Side-chain swaps in an antibody Fv modelled against a Lactobacillus regulator

The target was a helix-turn-helix transcriptional regulator from Lactobacillus, possibly a single domain of the full protein. Its site combined charged and polar helical surfaces with loops bearing hydrophobic side chains. All structures and binding effects described here were computed, and none was measured in an experiment.

Target sequence: MDRTNLKNYLKDNYENDQDFAKDFVQCSLNVNTGIAIINLRKKMGLTREEFARYVNMPQATILQIEQGDVDVTTDLLVKLATASKQHIEINFSPIFDE

Starting heavy and light variable domains: VH: EVQLQQSGAEVVRSGASVKLSCTASGFSITDYDMHWVKQRPEKGLEWIGWINSKGNTQYVPKFQGKATMTADTSSNTAYLQLSSLTSEDTAVYYCNAIGTEKYSALAYWGQGTLVTVSA VL: DIVMTQSQKFMSTSVGDRVSITCKASQNVLSFVAWYQQKPGQSPKLMIYSAKKRFTGVPDRFTGSGSGTDFTLTISNMQSEDLADYFCQQLLSFPLTFGAGTKLELK

A model of the two together, with the target as the first chain:
Amino acid sequence: MDRTNLKNYLKDNYENDQDFAKDFVQCSLNVNTGIAIINLRKKMGLTREEFARYVNMPQATILQIEQGDVDVTTDLLVKLATASKQHIEINFSPIFDE
Amino acid sequence: EVQLQQSGAEVVRSGASVKLSCTASGFSITDYDMHWVKQRPEKGLEWIGWINSKGNTQYVPKFQGKATMTADTSSNTAYLQLSSLTSEDTAVYYCNAIGTEKYSALAYWGQGTLVTVSA
Amino acid sequence: DIVMTQSQKFMSTSVGDRVSITCKASQNVLSFVAWYQQKPGQSPKLMIYSAKKRFTGVPDRFTGSGSGTDFTLTISNMQSEDLADYFCQQLLSFPLTFGAGTKLELK
């Protein structure tokens, strides 16, 4: 399936299937949160192990978050932000660019 | 074969110290955090702390000063030393390896070492 | 410290039954829960991690469910080799605390 056919498939399912749309957005949030945590600890000059100690969590737990393997909740975001002394900014953008 | 092999049972006098070992085979401890867990029948499982291959540690406060964890990458072995032993230290002690970089296997447990503290 | 509570210390069961063992966390631990099986004289064996994921080699009759504070380990079609102690553990934050365990025994 080429990129155009995949994009159309995802768009059609997103627009026509409420459960698919919810899962799609949740997956995007999980991945983006993982990327944000990686970027945060690198900006702090910390390895994953050092960041994990800083926030009082197992390194394996931080790894699961970074890999997008955890369904992100507001509780998780608040816990990570408070432990790392960060402010959370939330921006909504269109999923599909047309 | 992947395993954690712990040292044999110990019977030690109150007030003495003991050093337990946990040797990995089939994997390198440099890729794992090595955790230690204490088990007594009435108290269940208690997490003591962890050590990595660089010697960084974290202990539960009640085990600070009681337990000392070390690791030796050349022998692929983690150690738990218990000092100033009392009857409260009579327990089975487990080592537990949890991976740090890759999740092909999430946790390995040693077979446990019984420490018995005599009066 | 996060307290993990297994309210049933013992559960009577029979071969073929569906058994559900519960674990309640004193704080939201999201999905960072593991389940262990322990037989007499043996070390704990990892069964379920991340609340719902089966560890390698674990039979599919073992199912983990829940998130947040309420977690369940379900054994469908219970077998005689499944008679053991079962413990939950939270892995969200240190100290990594365990439940007191639930022992499955035959009726």

Numbering ran sequentially along each chain. In the starting model, heavy CDR-H2 met target Glu49 and Arg53, and CDR-H3 reached target Arg48 and Gln59. The light chain covered the target's Asn56–Pro58 loop, the following helix and the surface from Val70 to Lys79. A script chose the swaps, and each round was compared with the working design, the best one up to that point.

Round 1 made light Phe94→Asp in CDR-L3, and predicted affinity fell sharply. Phe94 had packed against target Asn56, Met57 and Pro58 while hydrogen bonding to Asn56 through its backbone. The variant had no reliable pose, plausibly because a small, charged carboxylate is a poor cover for methionine and proline.

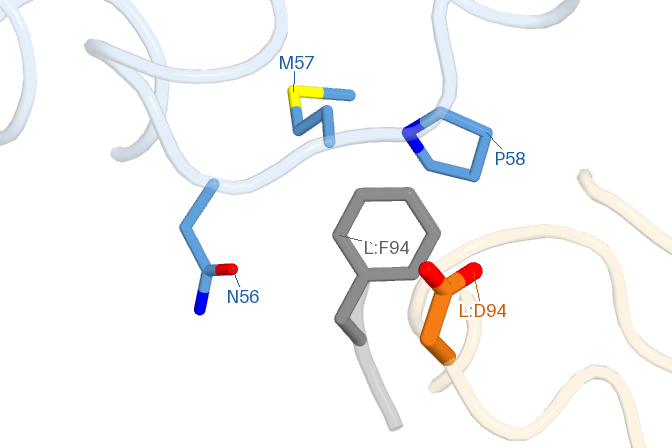
Light Phe94→Asp beside target Asn56, Met57 and Pro58, with the old side chain gray, the new one orange and target residues blue. Dashes in these pictures mark polar contacts in a single prediction; the text counts only contacts that most of the models share.

Round 2 combined heavy Glu101→Gly/light Phe94→Tyr and left predicted affinity about level. In CDR-H3, Glu101 had only grazed target Arg48 and Leu63, and glycine still grazed Leu63. Tyr94 kept the packing on target Pro58 but lost the Asn56 and Met57 contacts, without an evident net cost. Neither swap was kept.

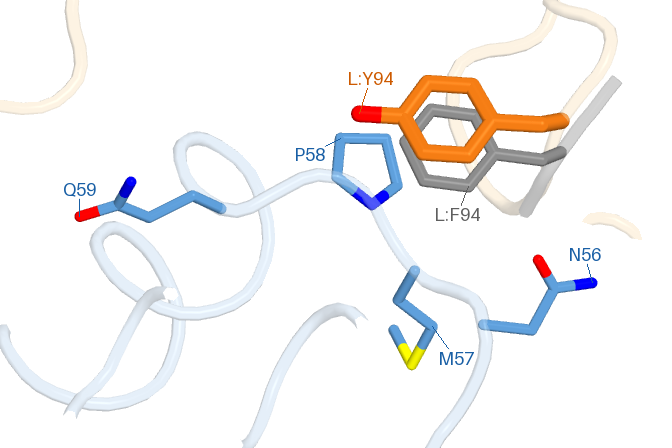
Light Phe94→Tyr beside target Asn56, Met57, Pro58 and Gln59.

In round 3, light Ser50→Thr/Phe94→Lys underperformed badly in silico. Ser50, in CDR-L2, had hydrogen bonded to target Gln64, but the variant could not be placed with confidence. An added methyl group might have crowded that spot, or a charge might have disturbed the contact with the target loop; the pair did not separate these possibilities.

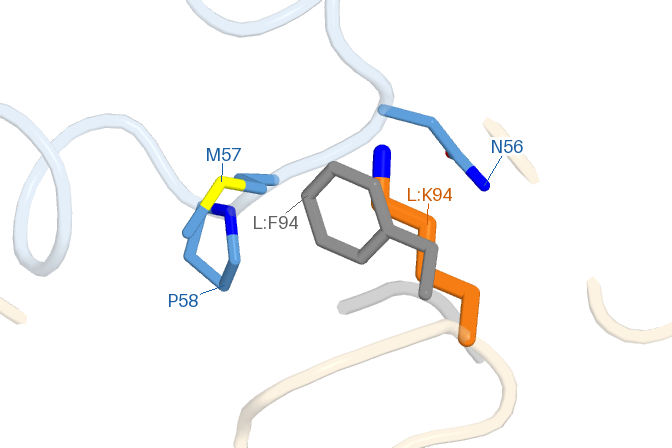
Light Phe94→Lys beside target Asn56, Met57 and Pro58.

Heavy Gly99→His, in round 4, raised predicted affinity and entered the working design. This CDR-H3 position only brushed target Ala60 before and after, so its contacts did not explain the gain. Replacing a flexible glycine may have steadied the loop.

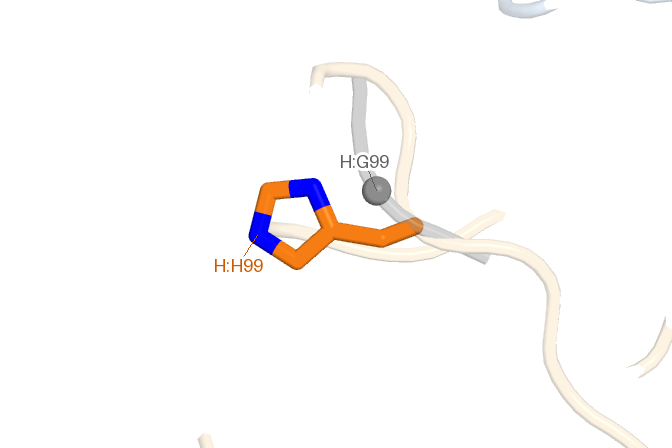
Heavy Gly99→His, with no target residue near enough to be drawn.

Round 5 paired heavy Trp50→Asp/light Leu92→Val, and predicted affinity fell. In CDR-H2, Asp50 formed a salt bridge with target Arg53, on which tryptophan had packed, while Val92 in CDR-L3 preserved the packing on target Lys79. Nearby, heavy Lys54 lost a salt bridge to target Glu49, heavy Gln58 lost its hydrogen bond to target Asn56, and heavy Asp33 sat near the like-charged Glu49. The new ion pair perhaps could not repay these changes and the loss of a broad ring, although the smaller valine may also have contributed.

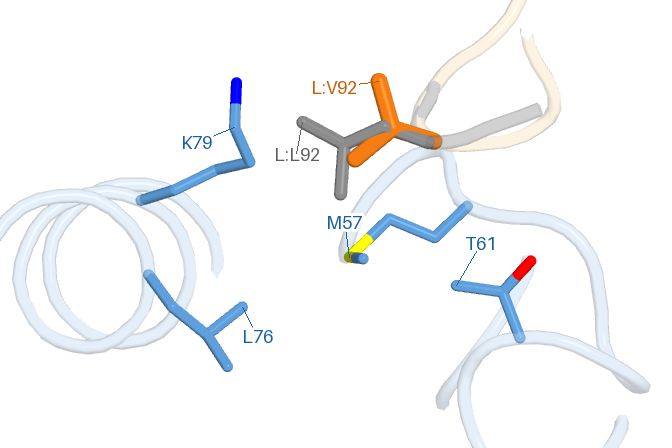
Light Leu92→Val among target Met57, Thr61, Leu76 and Lys79.

With heavy Ser104→Ala/light Leu30→Phe, round 6 outperformed the working design in silico, and both swaps were carried forward. Ala104 in CDR-H3 packed on target Ala60 as serine had, offering a nonpolar match for its methyl group. In CDR-L1, Leu30 had lain against target Val70 and Leu76, whereas Phe30 lay against Asp75 and Leu76. Either swap could have supplied the gain, which came despite the loss of the heavy Lys54 salt bridge.

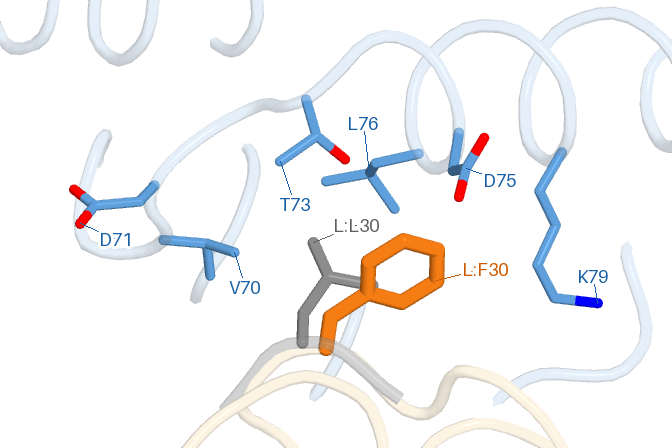
Light Leu30→Phe near target Val70, Asp75, Leu76 and Lys79.

Round 7 introduced heavy Asp33→Gly/light Phe32→Tyr, and predicted affinity dropped steeply. Asp33 in CDR-H1 had by then been hydrogen bonding to target Gln59, and Phe32 in CDR-L1 had nestled among target Thr61, Gln64, Ile65 and Val70. No dependable pose emerged. Burying a hydroxyl in that partly hydrophobic patch, removing the hydrogen bond, or both could have been responsible.

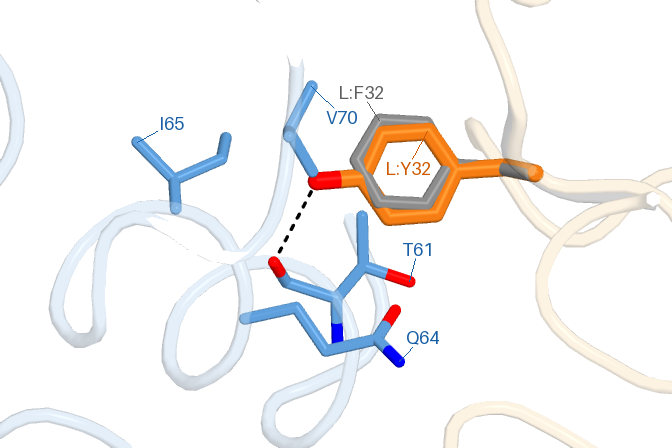
Light Phe32→Tyr among target Thr61, Gln64, Ile65 and Val70.

Light Phe94→Tyr returned alone in round 8 and underperformed in silico. Tyrosine reproduced the backbone hydrogen bonds to target Asn56 and the packing along Asn56–Pro58, so the local contacts did not account for the decline. Elsewhere, heavy Asp33 lost its bond to target Gln59.

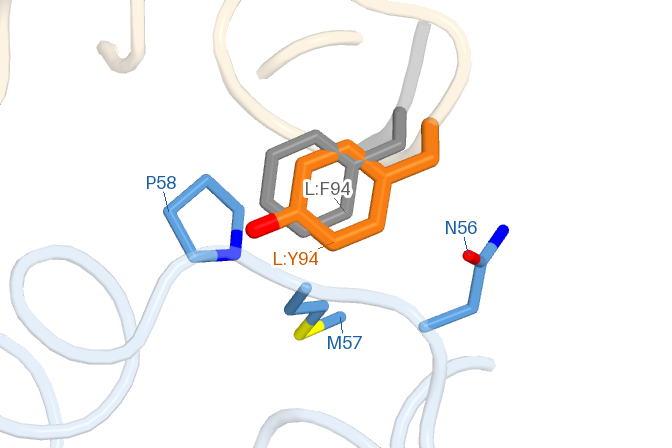
Light Phe94→Tyr against target Asn56, Met57 and Pro58.

Round 9 made heavy Thr100→Val/light Ser50→Tyr, with a large fall in predicted affinity. Val100 in CDR-H3 still packed on target Gln59 but lacked threonine's backbone hydrogen bond to target Arg48. Tyr50 gave up serine's hydrogen bond to target Gln64, instead packing on Gln64 and Val70 and bonding to the backbone of target Asp71. The added contacts apparently did not compensate.

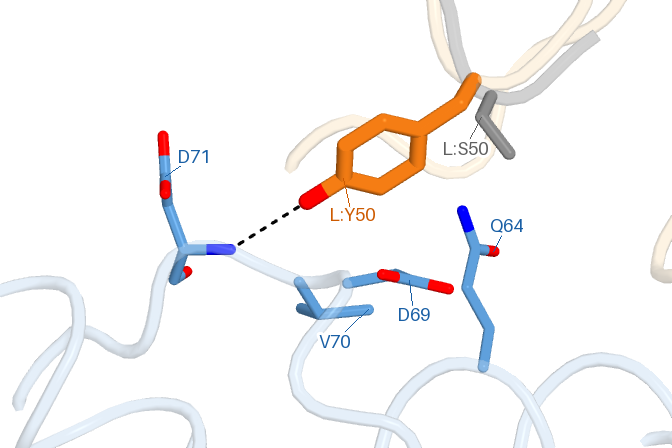
Light Ser50→Tyr near target Gln64, Asp69, Val70 and Asp71.

In round 10, light Phe30→Leu/Phe94→Gly lowered predicted affinity. Leu30 returned to target Val70 and Leu76. Gly94 kept the backbone bonds to target Asn56 but had no side chain to pack, and heavy Trp50 now contacted target Met57 and Pro58. Light Asn28 and Ser50 also lost their hydrogen bonds to target Asp75 and Gln64, respectively. The result suggested that at least one of the two rings mattered.

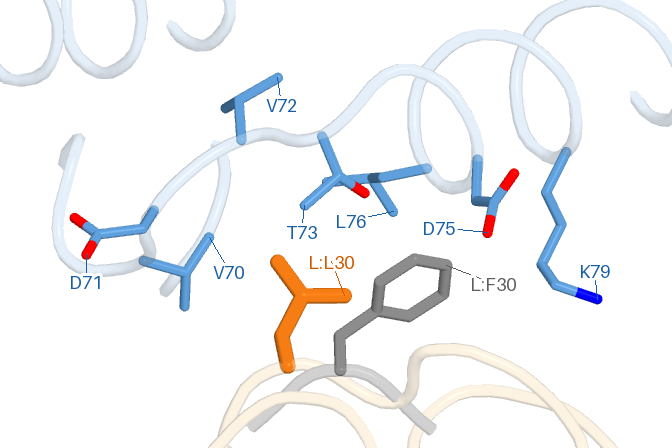
Light Phe30→Leu near target Val70, Asp75, Leu76 and Lys79.

Round 11 tested light Ser50→Tyr alone, and it underperformed by a wide margin in silico. The ring again traded the hydrogen bond to target Gln64 for packing and a bond to the Asp71 backbone. Heavy Lys54 regained its salt bridge, while heavy Asp33 lost its bond to target Gln59. Tyr50 was thus sufficient for a loss like that of round 9, probably because this position suited a small polar group better than a bulky ring.

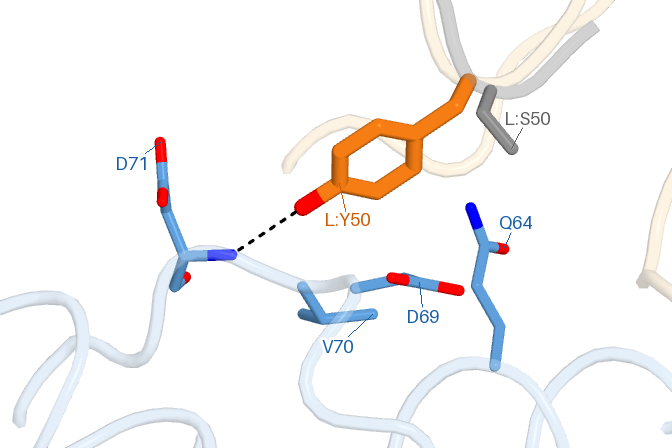
Light Ser50→Tyr beside target Gln64, Asp69, Val70 and Asp71.

For heavy Tyr103→His/light Lys53→Asn, in round 12, predicted affinity fell. The glancing contact of CDR-H3 position 103 moved from target Ala60 to Leu63. In CDR-L2, Lys53 had skimmed target Asp69, and asparagine made no lasting contact. Removing a positive charge near that aspartate may have mattered, as may the hydrogen bonds lost between heavy Asp33 and target Gln59 and between the backbones of light Phe94 and target Asn56.

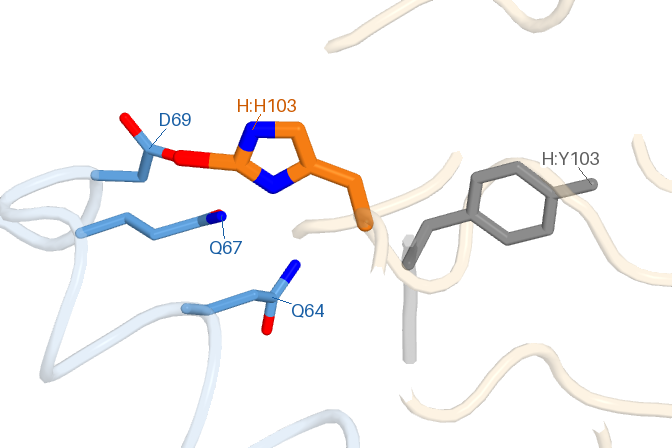
Heavy Tyr103→His near target Gln64, Gln67 and Asp69.

Round 13 combined heavy Ile98→Met/light Phe94→Tyr; predicted affinity rose, and both swaps joined the working design. In CDR-H3, the longer, more flexible methionine packed on target Ala60, which isoleucine had scarcely reached, while Tyr94 retained phenylalanine's contacts. Heavy Tyr103 gained packing on target Gln64, heavy Ala104 gained a backbone hydrogen bond to it, and heavy Lys54 paired with target Glu49. Because Tyr94 alone had underperformed on the same background in round 8, the gain pointed to Met98, perhaps through closer seating of CDR-H3.

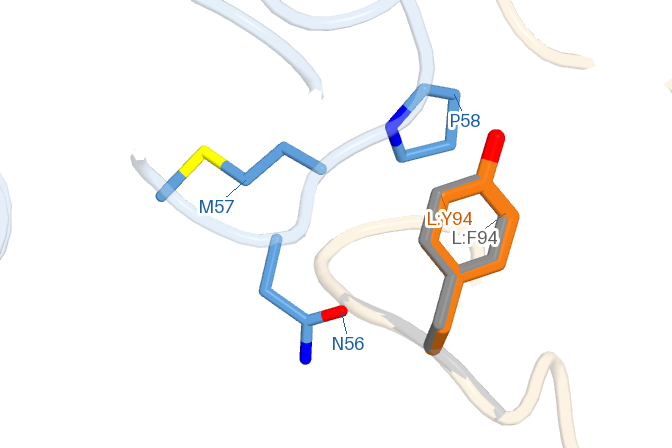
Light Phe94→Tyr alongside target Asn56, Met57 and Pro58.

Light Tyr94→Lys, in round 14, underperformed in silico. Lysine preserved the backbone bonds and packing with target Asn56 but no longer covered Met57 or Pro58, and the heavy Lys54 salt bridge disappeared. This suggested that backbone bonding could not replace a ring over the loop's nonpolar residues.

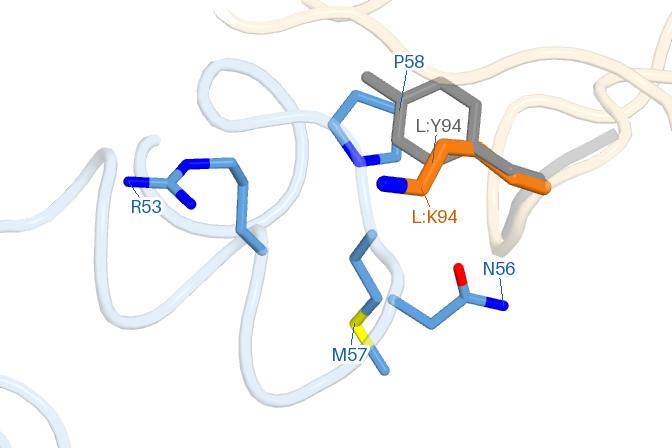
Light Tyr94→Lys near target Arg53, Asn56, Met57 and Pro58.

Round 15 made heavy Tyr103→Phe/light Tyr94→Asp, and predicted affinity fell sharply. Tyr103 had packed on target Gln64 and Tyr94 on the Asn56–Pro58 loop, but the variant yielded no trustworthy pose. Asp94 was the likelier cause, having done the same alone in round 1, so the effect of Phe103 remained unresolved.

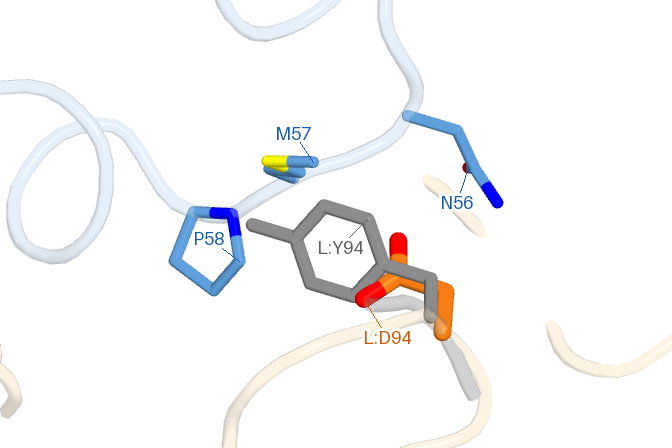
Light Tyr94→Asp laid onto the earlier design's pose, beside target Asn56, Met57 and Pro58.

The best design overall was that of round 13, carrying heavy Ile98→Met/Gly99→His/Ser104→Ala and light Leu30→Phe/Phe94→Tyr. It far outperformed the starting design in silico, and its interface was modelled with confidence.

Final heavy and light variable domains: VH: EVQLQQSGAEVVRSGASVKLSCTASGFSITDYDMHWVKQRPEKGLEWIGWINSKGNTQYVPKFQGKATMTADTSSNTAYLQLSSLTSEDTAVYYCNAMHTEKYAALAYWGQGTLVTVSA VL: DIVMTQSQKFMSTSVGDRVSITCKASQNVFSFVAWYQQKPGQSPKLMIYSAKKRFTGVPDRFTGSGSGTDFTLTISNMQSEDLADYFCQQLLSYPLTFGAGTKLELK

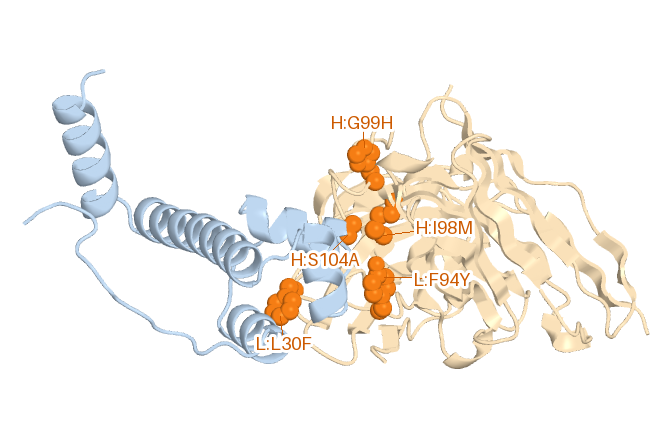
The final complex, with the target pale blue, the binder pale orange and side chains that differ from the start as orange spheres.

Taken together, the predictions favored an aromatic ring at light 94, covering target Met57 and Pro58 while the backbone bonded to Asn56; tyrosine showed no advantage of its own over phenylalanine. They favored the small, hydrogen-bonding light Ser50 at target Gln64, heavy Met98 against target Ala60, and heavy His99 over glycine. Support for light Phe30 over target Leu76, light Phe32 by target Ile65 and Val70, heavy Ala104 by Ala60 and heavy Trp50 on target Arg53 came only from paired swaps. The final model also used complementary charges, heavy Lys54 with target Glu49 and heavy Glu101 with target Arg48, although neither was tested alone. The predictions argued most clearly against charge at light 94, especially aspartate, and against a bulky tyrosine at light 50.